# Shaping a minibinder against an MPN domain-containing protein

Our target is an MPN domain-containing protein, possibly just one domain of it, with this sequence: MSNLQTMLKIKREIFNEMIQHCRECLPYEACGILAGKDNFISKIYKIKNIEQSSVSYFMNPKEQLLAMKDMKTYGMDMLAIFHSHPLGSAEPSQKDIELAFYDVYHIIVAIEPKFEVKCFKIENRKFDEQELFIE

We start from a minibinder of 94 residues: DDDDEDDDDDGRSRRLIDELERRLFRILRIARKMAKKSGGEEDDILRVMMHIAKQLLILLKRLKKDGNKERNIPILEEIDDVIDDLMEELEEEQ

Backbone model:
Amino acid sequence: MSNLQTMLKIKREIFNEMIQHCRECLPYEACGILAGKDNFISKIYKIKNIEQSSVSYFMNPKEQLLAMKDMKTYGMDMLAIFHSHPLGSAEPSQKDIELAFYDVYHIIVAIEPKFEVKCFKIENRKFDEQELFIE
Amino acid sequence: DDDDEDDDDDGRSRRLIDELERRLFRILRIARKMAKKSGGEEDDILRVMMHIAKQLLILLKRLKKDGNKERNIPILEEIDDVIDDLMEELEEEQ
Repeated sequence: MSNLQTMLKIKREIFNEMIQHCRECLPYEACGILAGKDNFISKIYKIKNIEQSSVSYFMNPKEQLLAMKDMKTYGMDMLAIFHSHPLGSAEPSQKDIELAFYDVYHIIVAIEPKFEVKCFKIENRKFDEQELFIE
Repeated sequence: DDDDEDDDDDGRSRRLIDELERRLFRILRIARKMAKKSGGEEDDILRVMMHIAKQLLILLKRLKKDGNKERNIPILEEIDDVIDDLMEELEEEQ
């Protein structure tokens, strides 16, 4: 298996939009869906966090459904879910793991005390860090 | 209301949560039957609706344990609207 074909990639403009969305939602956790083809993320769906909390998130379900319909219309795959941690590390919380029903990558944007972005696969209440390439 | 407002809010929030949970279990039951009729083939929208219903059940369990019952009412009303939308989508998939 070629590492290039299995690596998750994100268009730089989309990565920047994701970060901007996360900063705009402060002090609350931001969230959304990232879509594309062939493990290349080229579309972002910024989704409301209905919990309006700085330590947990829950994507607005109507917006989730609308995003999935839009992806179907344009022949895109759901490649990742993202959310932010306004304060703390970029590691999944127990709540994040409990809500991981989609078999997709999970991207976490930690804001303070140190900005970092990490990507994970979450399975069977475990998580493994994955590489994320910005192009 | 002349009753104890704190107890009334807790009871109303809990009753609404229970009703929403019952409706979500009904959605899951219907969606599972539809999935079996199609021979187990994945319908992307149907799968997403089942995921959303499961996520909402988790959220409702958390809200049931949350001590801030009044803050929960707006979230519960939004979930109610979402459940109506899910039922509408289920009818379209039939």

The site spans helices and loops. One target helix presents nonpolar P61, L65 and M68 alongside Q64 and the lysines K62, K69 and K72. Another helical stretch carries K95, E98 and L99, while loops supply K48, I50, E51, N60 and the aromatics F58, F101 and Y102. The binder meets this surface with its second and third helices.

We compare each candidate with the baseline, the best design so far. Every structure and outcome here is computed, and none has been confirmed by experiment.

## I45→T

Swapping in I45→T is predicted to leave us with a weaker binder. On helix 2, isoleucine rests against the target's K69, whereas threonine finds no lasting partner. It may be too short to reach the lysine's hydrocarbon stem. We keep I45.

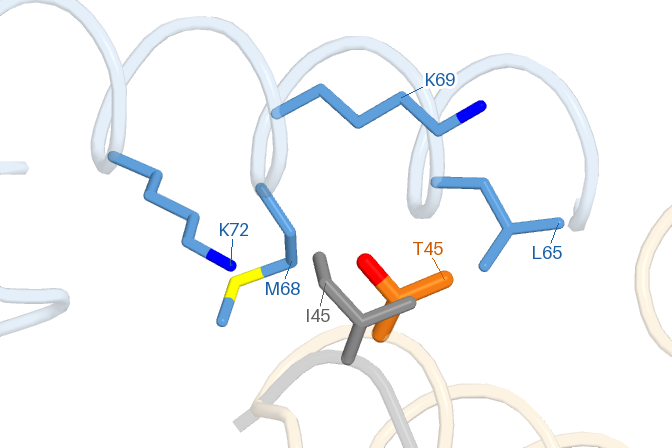
I45→T near target L65, M68, K69 and K72, with the old side chain gray, the new one orange and target residues blue. Dashes in these pictures mark polar contacts in a single prediction; the discussion ignores those that don't recur across predictions.

## V48→L and H51→W

If V48→L and H51→W go ahead, the baseline is expected to remain the better binder. Leucine reaches beyond the target's M68 to Q64, L65 and F101, while tryptophan keeps the target's F101 but loses Y102. The binder's Q55, L56 and I58 all give up some packing, so the added bulk may unseat helix 2.

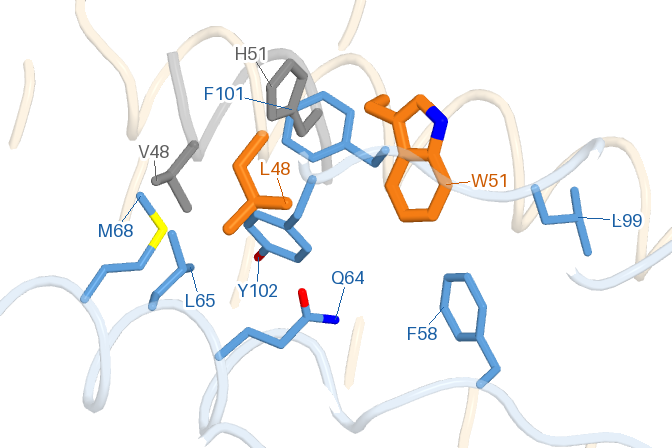
V48→L and H51→W among target Q64, L65, M68, F101 and Y102.

## L56→I

With L56→I in place, predicted binding rises. Both side chains sit on helix 2 against the target's F58 and P61, so the contacts don't explain the gain. Perhaps branching nearer the backbone suits this nonpolar spot. We carry I56 forward in the new baseline.

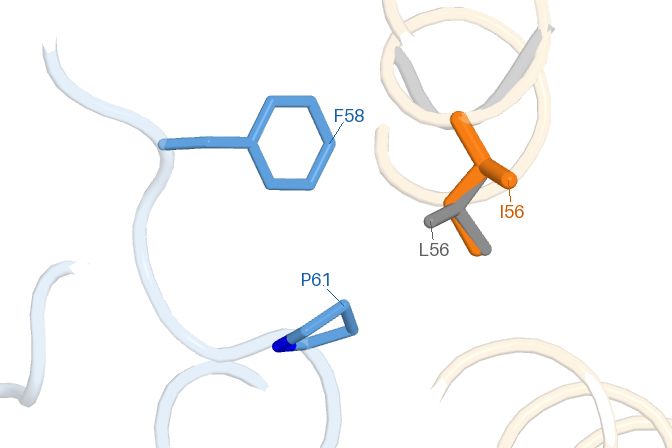
L56→I beside target F58 and P61.

## L59→M and R71→L

On this prediction, L59→M with R71→L would make binding much weaker. Methionine keeps leucine's target partners, E51 and F58. On helix 3, however, leucine cannot replace arginine's hydrogen bond to the E51 backbone. The binder's Q55 also loses its hydrogen bonds to the target's Q64 and L99 backbone. Either mutation could be responsible, and we keep neither.

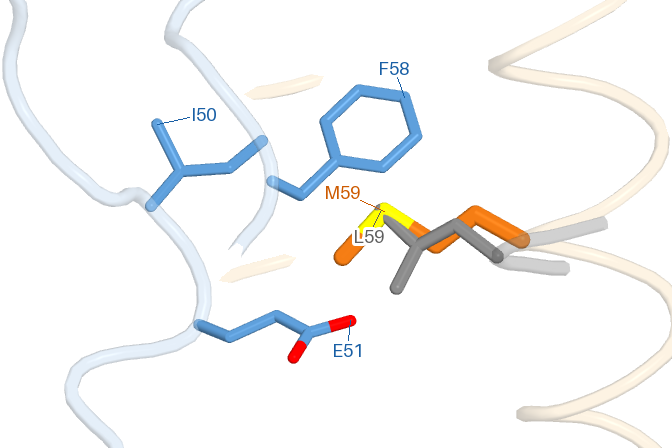
L59→M beside target I50, E51 and F58.

## I58→K

As long as I58→K is included, this binder is expected to underperform the baseline. Isoleucine on helix 2 covers the target's L99 and F101, while lysine settles on nothing, and the binder's Q55 again loses its hydrogen bonds. In this setting, a charged, flexible chain seems a poor substitute for that packing.

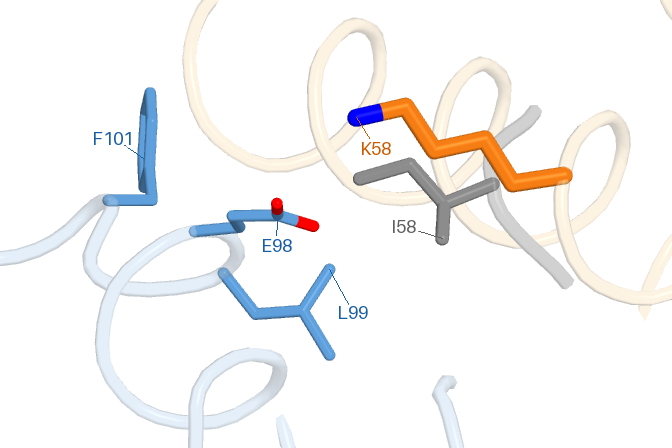
I58→K near target E98, L99 and F101.

## R71→Q and E89→A

Next we evaluate R71→Q with E89→A, which badly hurts modelled binding. Helix 3 gives up both the hydrogen bond to the target's E51 backbone and the salt bridge to its K69, and neither replacement holds a contact. Releasing such widely spaced ties may loosen the helix, though we can't separate their effects.

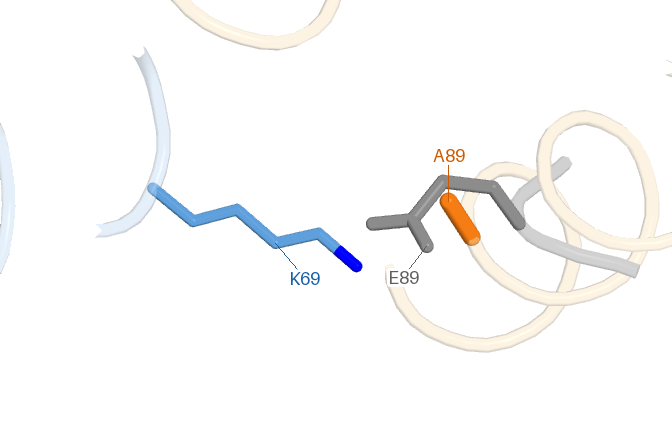
E89→A opposite target K69.

## D43→K and E78→K

Swapping in D43→K and E78→K leaves a far weaker binder in the prediction. On helix 2, D43 pairs with the target's K72; on helix 3, E78 hydrogen-bonds to the target's N60. Both links vanish, and K78 merely grazes the target's I50 and Q52. Positive charges probably sit poorly opposite this lysine-rich surface.

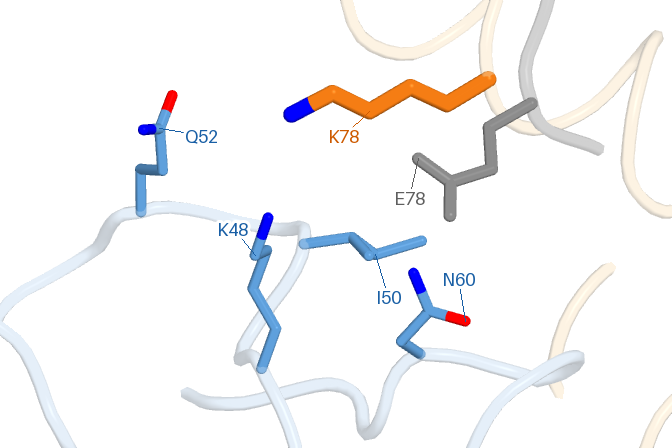
E78→K near target K48, I50, Q52 and N60.

## R71→E

If we make R71→E alone, the baseline is predicted to stay ahead. The hydrogen bond to the target's E51 backbone disappears, and we put an acid near an acid. Since leucine and glutamine lose that bond too, the missing bond looks a likelier common cause than repulsion.

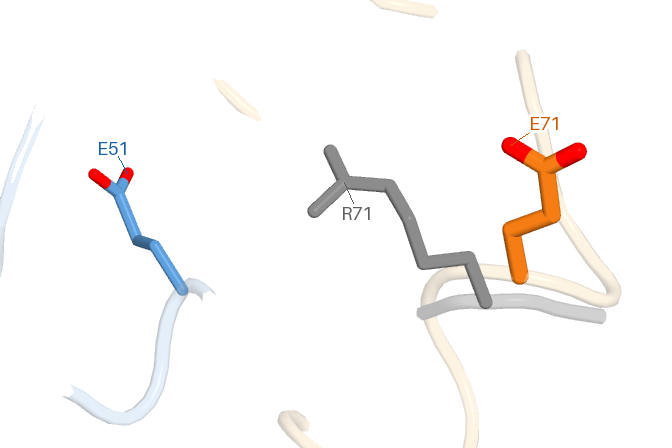
R71→E near target E51.

## L59→Y and R62→Y

With L59→Y and R62→Y on helix 2, computed binding rises. Y59 still lies against the target's E51 and F58, and adds a hydrogen bond to E51. Y62 stays against the target's K95 but gives up arginine's salt bridge to E98.

Elsewhere, the binder's D44 pairs with the target's K72, and binder V48 and M49 reach target L65, although Q55 lets go of target L99. Tyrosine's ring and hydroxyl plausibly suit this partly polar patch, but the credit belongs to the pair. Both join I56 in the baseline.

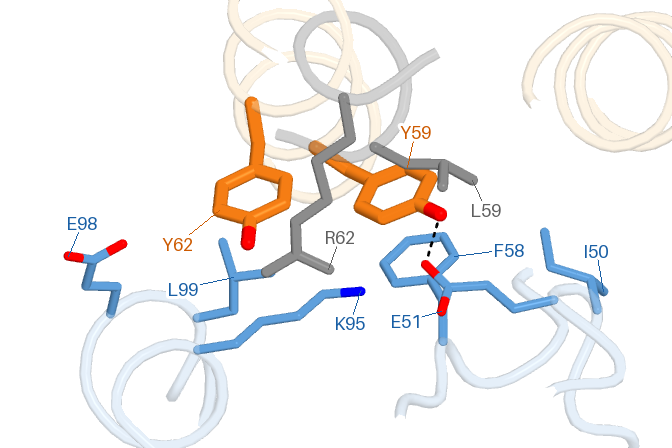
L59→Y and R62→Y among target E51, F58, K95 and E98.

## Q55→N and E89→L

On this prediction, Q55→N with E89→L would leave binding about the same. The shorter amide still hydrogen-bonds to the target's Q64 and nestles among F58, F101 and Y102, though its bond to Y102 goes. Leucine loses the bridge to the target's K69, while the binder's K65 gains one to the target's E98. These changes may cancel, and the baseline stands.

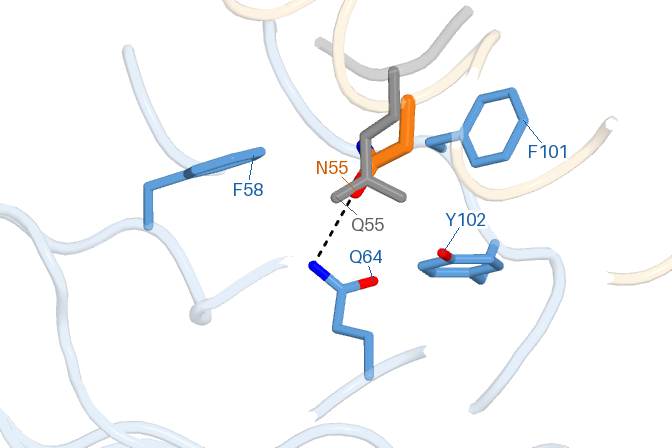
Q55→N among target F58, Q64, F101 and Y102.

## I45→R

With I45→R included, the candidate is expected to track the baseline closely. Arginine only brushes the target's K69, where isoleucine packs, while the binder's V82 gains contact with the target's K62. Close packing at position 45 therefore seems dispensable in this background. We stay with isoleucine.

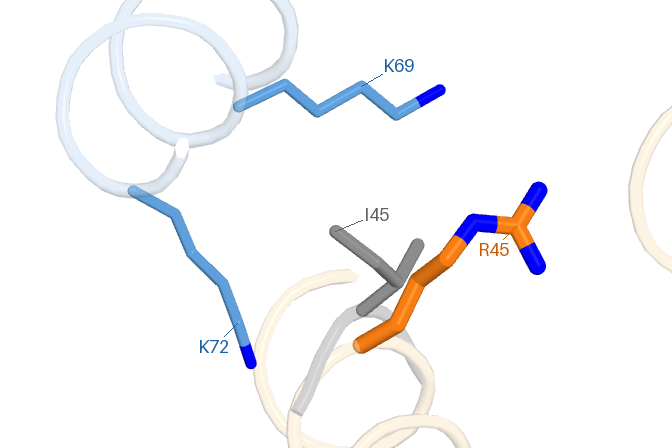
I45→R near target K69 and K72.

## Y59→I and E78→D

We evaluate Y59→I with E78→D, which sharply reduces predicted binding. Isoleucine keeps the target's F58 but loses both packing and hydrogen bonding with E51. Aspartate retains the negative charge yet loses the target's K48 and I50, presumably because it is a carbon shorter. Both losses may contribute.

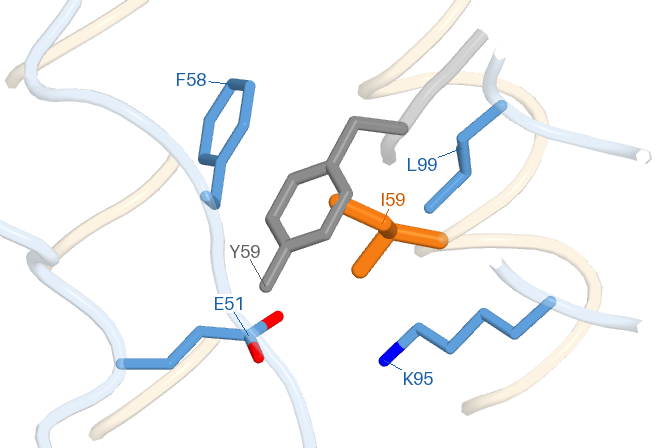
Y59→I near target E51, F58, K95 and L99.

## M49→V and H51→V

Swapping in M49→V and H51→V on helix 2 is predicted to weaken the binder. V49 no longer reaches the target's L65, while V51 still touches its F101 and Y102. Lost reach is a plausible cause, but the binder's D44 salt bridge and Q55's bond to target Y102 also disappear.

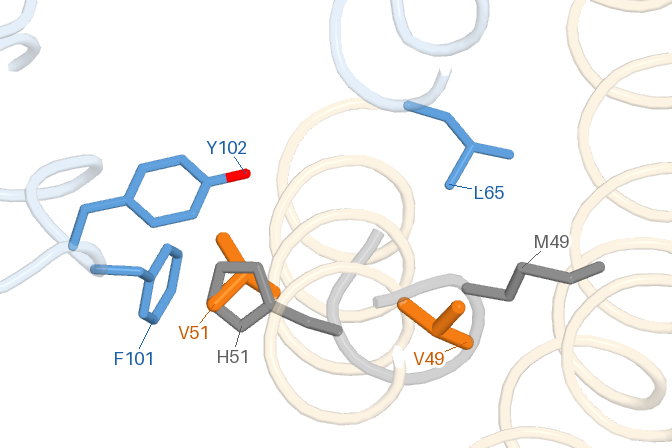
M49→V and H51→V beside target L65, F101 and Y102.

## I58→K on the tyrosine-bearing baseline

If I58→K goes ahead now, it is expected to roughly match the baseline. Lysine trades contact with the target's F101 for packing against L99 and a hydrogen bond to the A100 backbone. Earlier it found no partner, so the nearby tyrosines may have changed its options. With no clear gain, I58 stays.

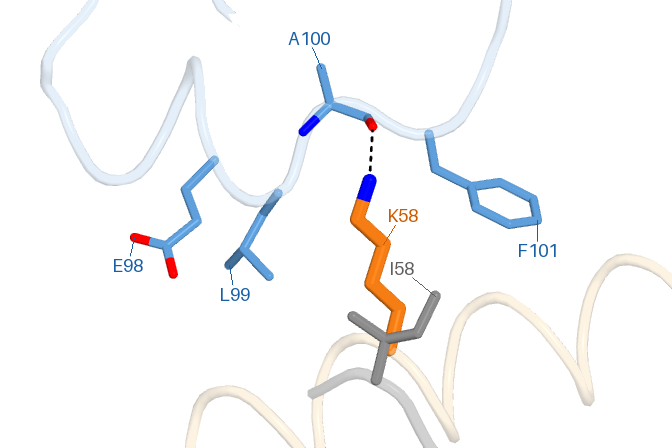
I58→K near target E98, L99, A100 and F101.

## D44→R and I75→Y

With D44→R and I75→Y in place, modelled binding falls steeply. Position 44 switches its salt bridge from the target's K72 to its D77. On helix 3, tyrosine touches the target's E51 as isoleucine does, but the binder's Y59 loses its hydrogen bond there, and V48 and M49 leave target L65. The new bridge apparently cannot offset these disturbances.

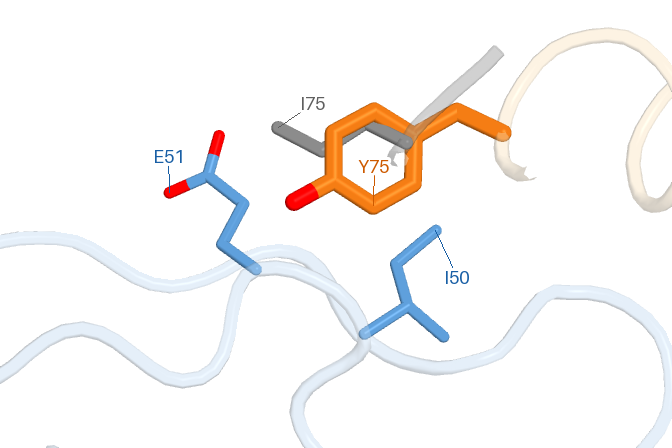
I75→Y beside target I50 and E51.

## D44→M and E78→D

On this prediction, D44→M with E78→D would make binding far weaker. The salt bridges to the target's K72 and K48 both go, leaving only glancing contacts with its M68 and I50. This again suggests that position 78 needs length as well as charge, although we never see E78→D alone.

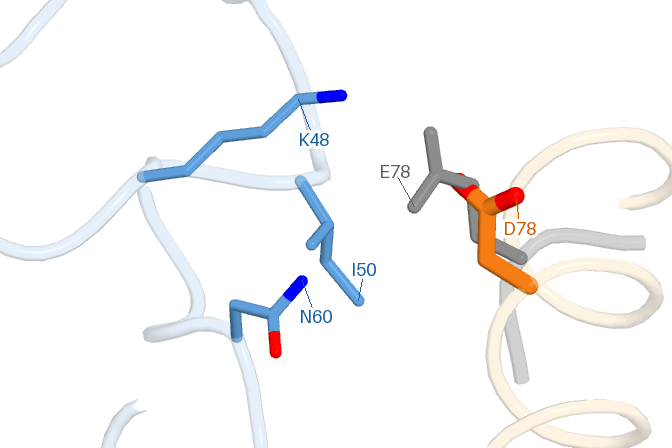
E78→D near target K48, I50 and N60.

## The design with L56→I, L59→Y and R62→Y

The best design carries these three mutations. It is predicted to bind far better than the start, with a confidently modelled interface.

Here is its sequence: DDDDEDDDDDGRSRRLIDELERRLFRILRIARKMAKKSGGEEDDILRVMMHIAKQILIYLKYLKKDGNKERNIPILEEIDDVIDDLMEELEEEQ

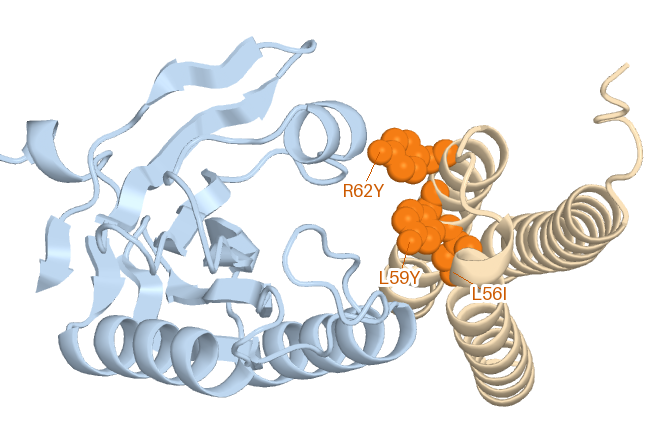
The final complex, with the target pale blue, the binder pale orange and the changed side chains as orange spheres.

So what does this target want? Along binder helix 2, the predictions favor nonpolar side chains of fitting size: V48, M49, I52 and I56 over the target's P61, L65 and M68. They favor the binder's H51, Q55 and I58 around the target's F101, with the amide at 55 bonding to Q64, and the tyrosine pair at 59 and 62 against the target's E51, F58 and K95.

On binder helix 3, I75, I79 and V82 add packing. The binder's acids D44, E78, D85 and E89 meet the target's K72, K48, K62 and K69, respectively, although that last bridge appears negotiable. The predictions also favor keeping the binder's R71, even though it holds no steady contact in the final model.

They disfavor reversing the acids that face lysines, shortening the binder's M49 or E78, and enlarging positions 48 and 51 together, with the caution that these lessons come from paired mutations. At binder positions 45 and 58, tolerance seems to depend on the replacement and its surroundings, and nothing tried is predicted to beat isoleucine.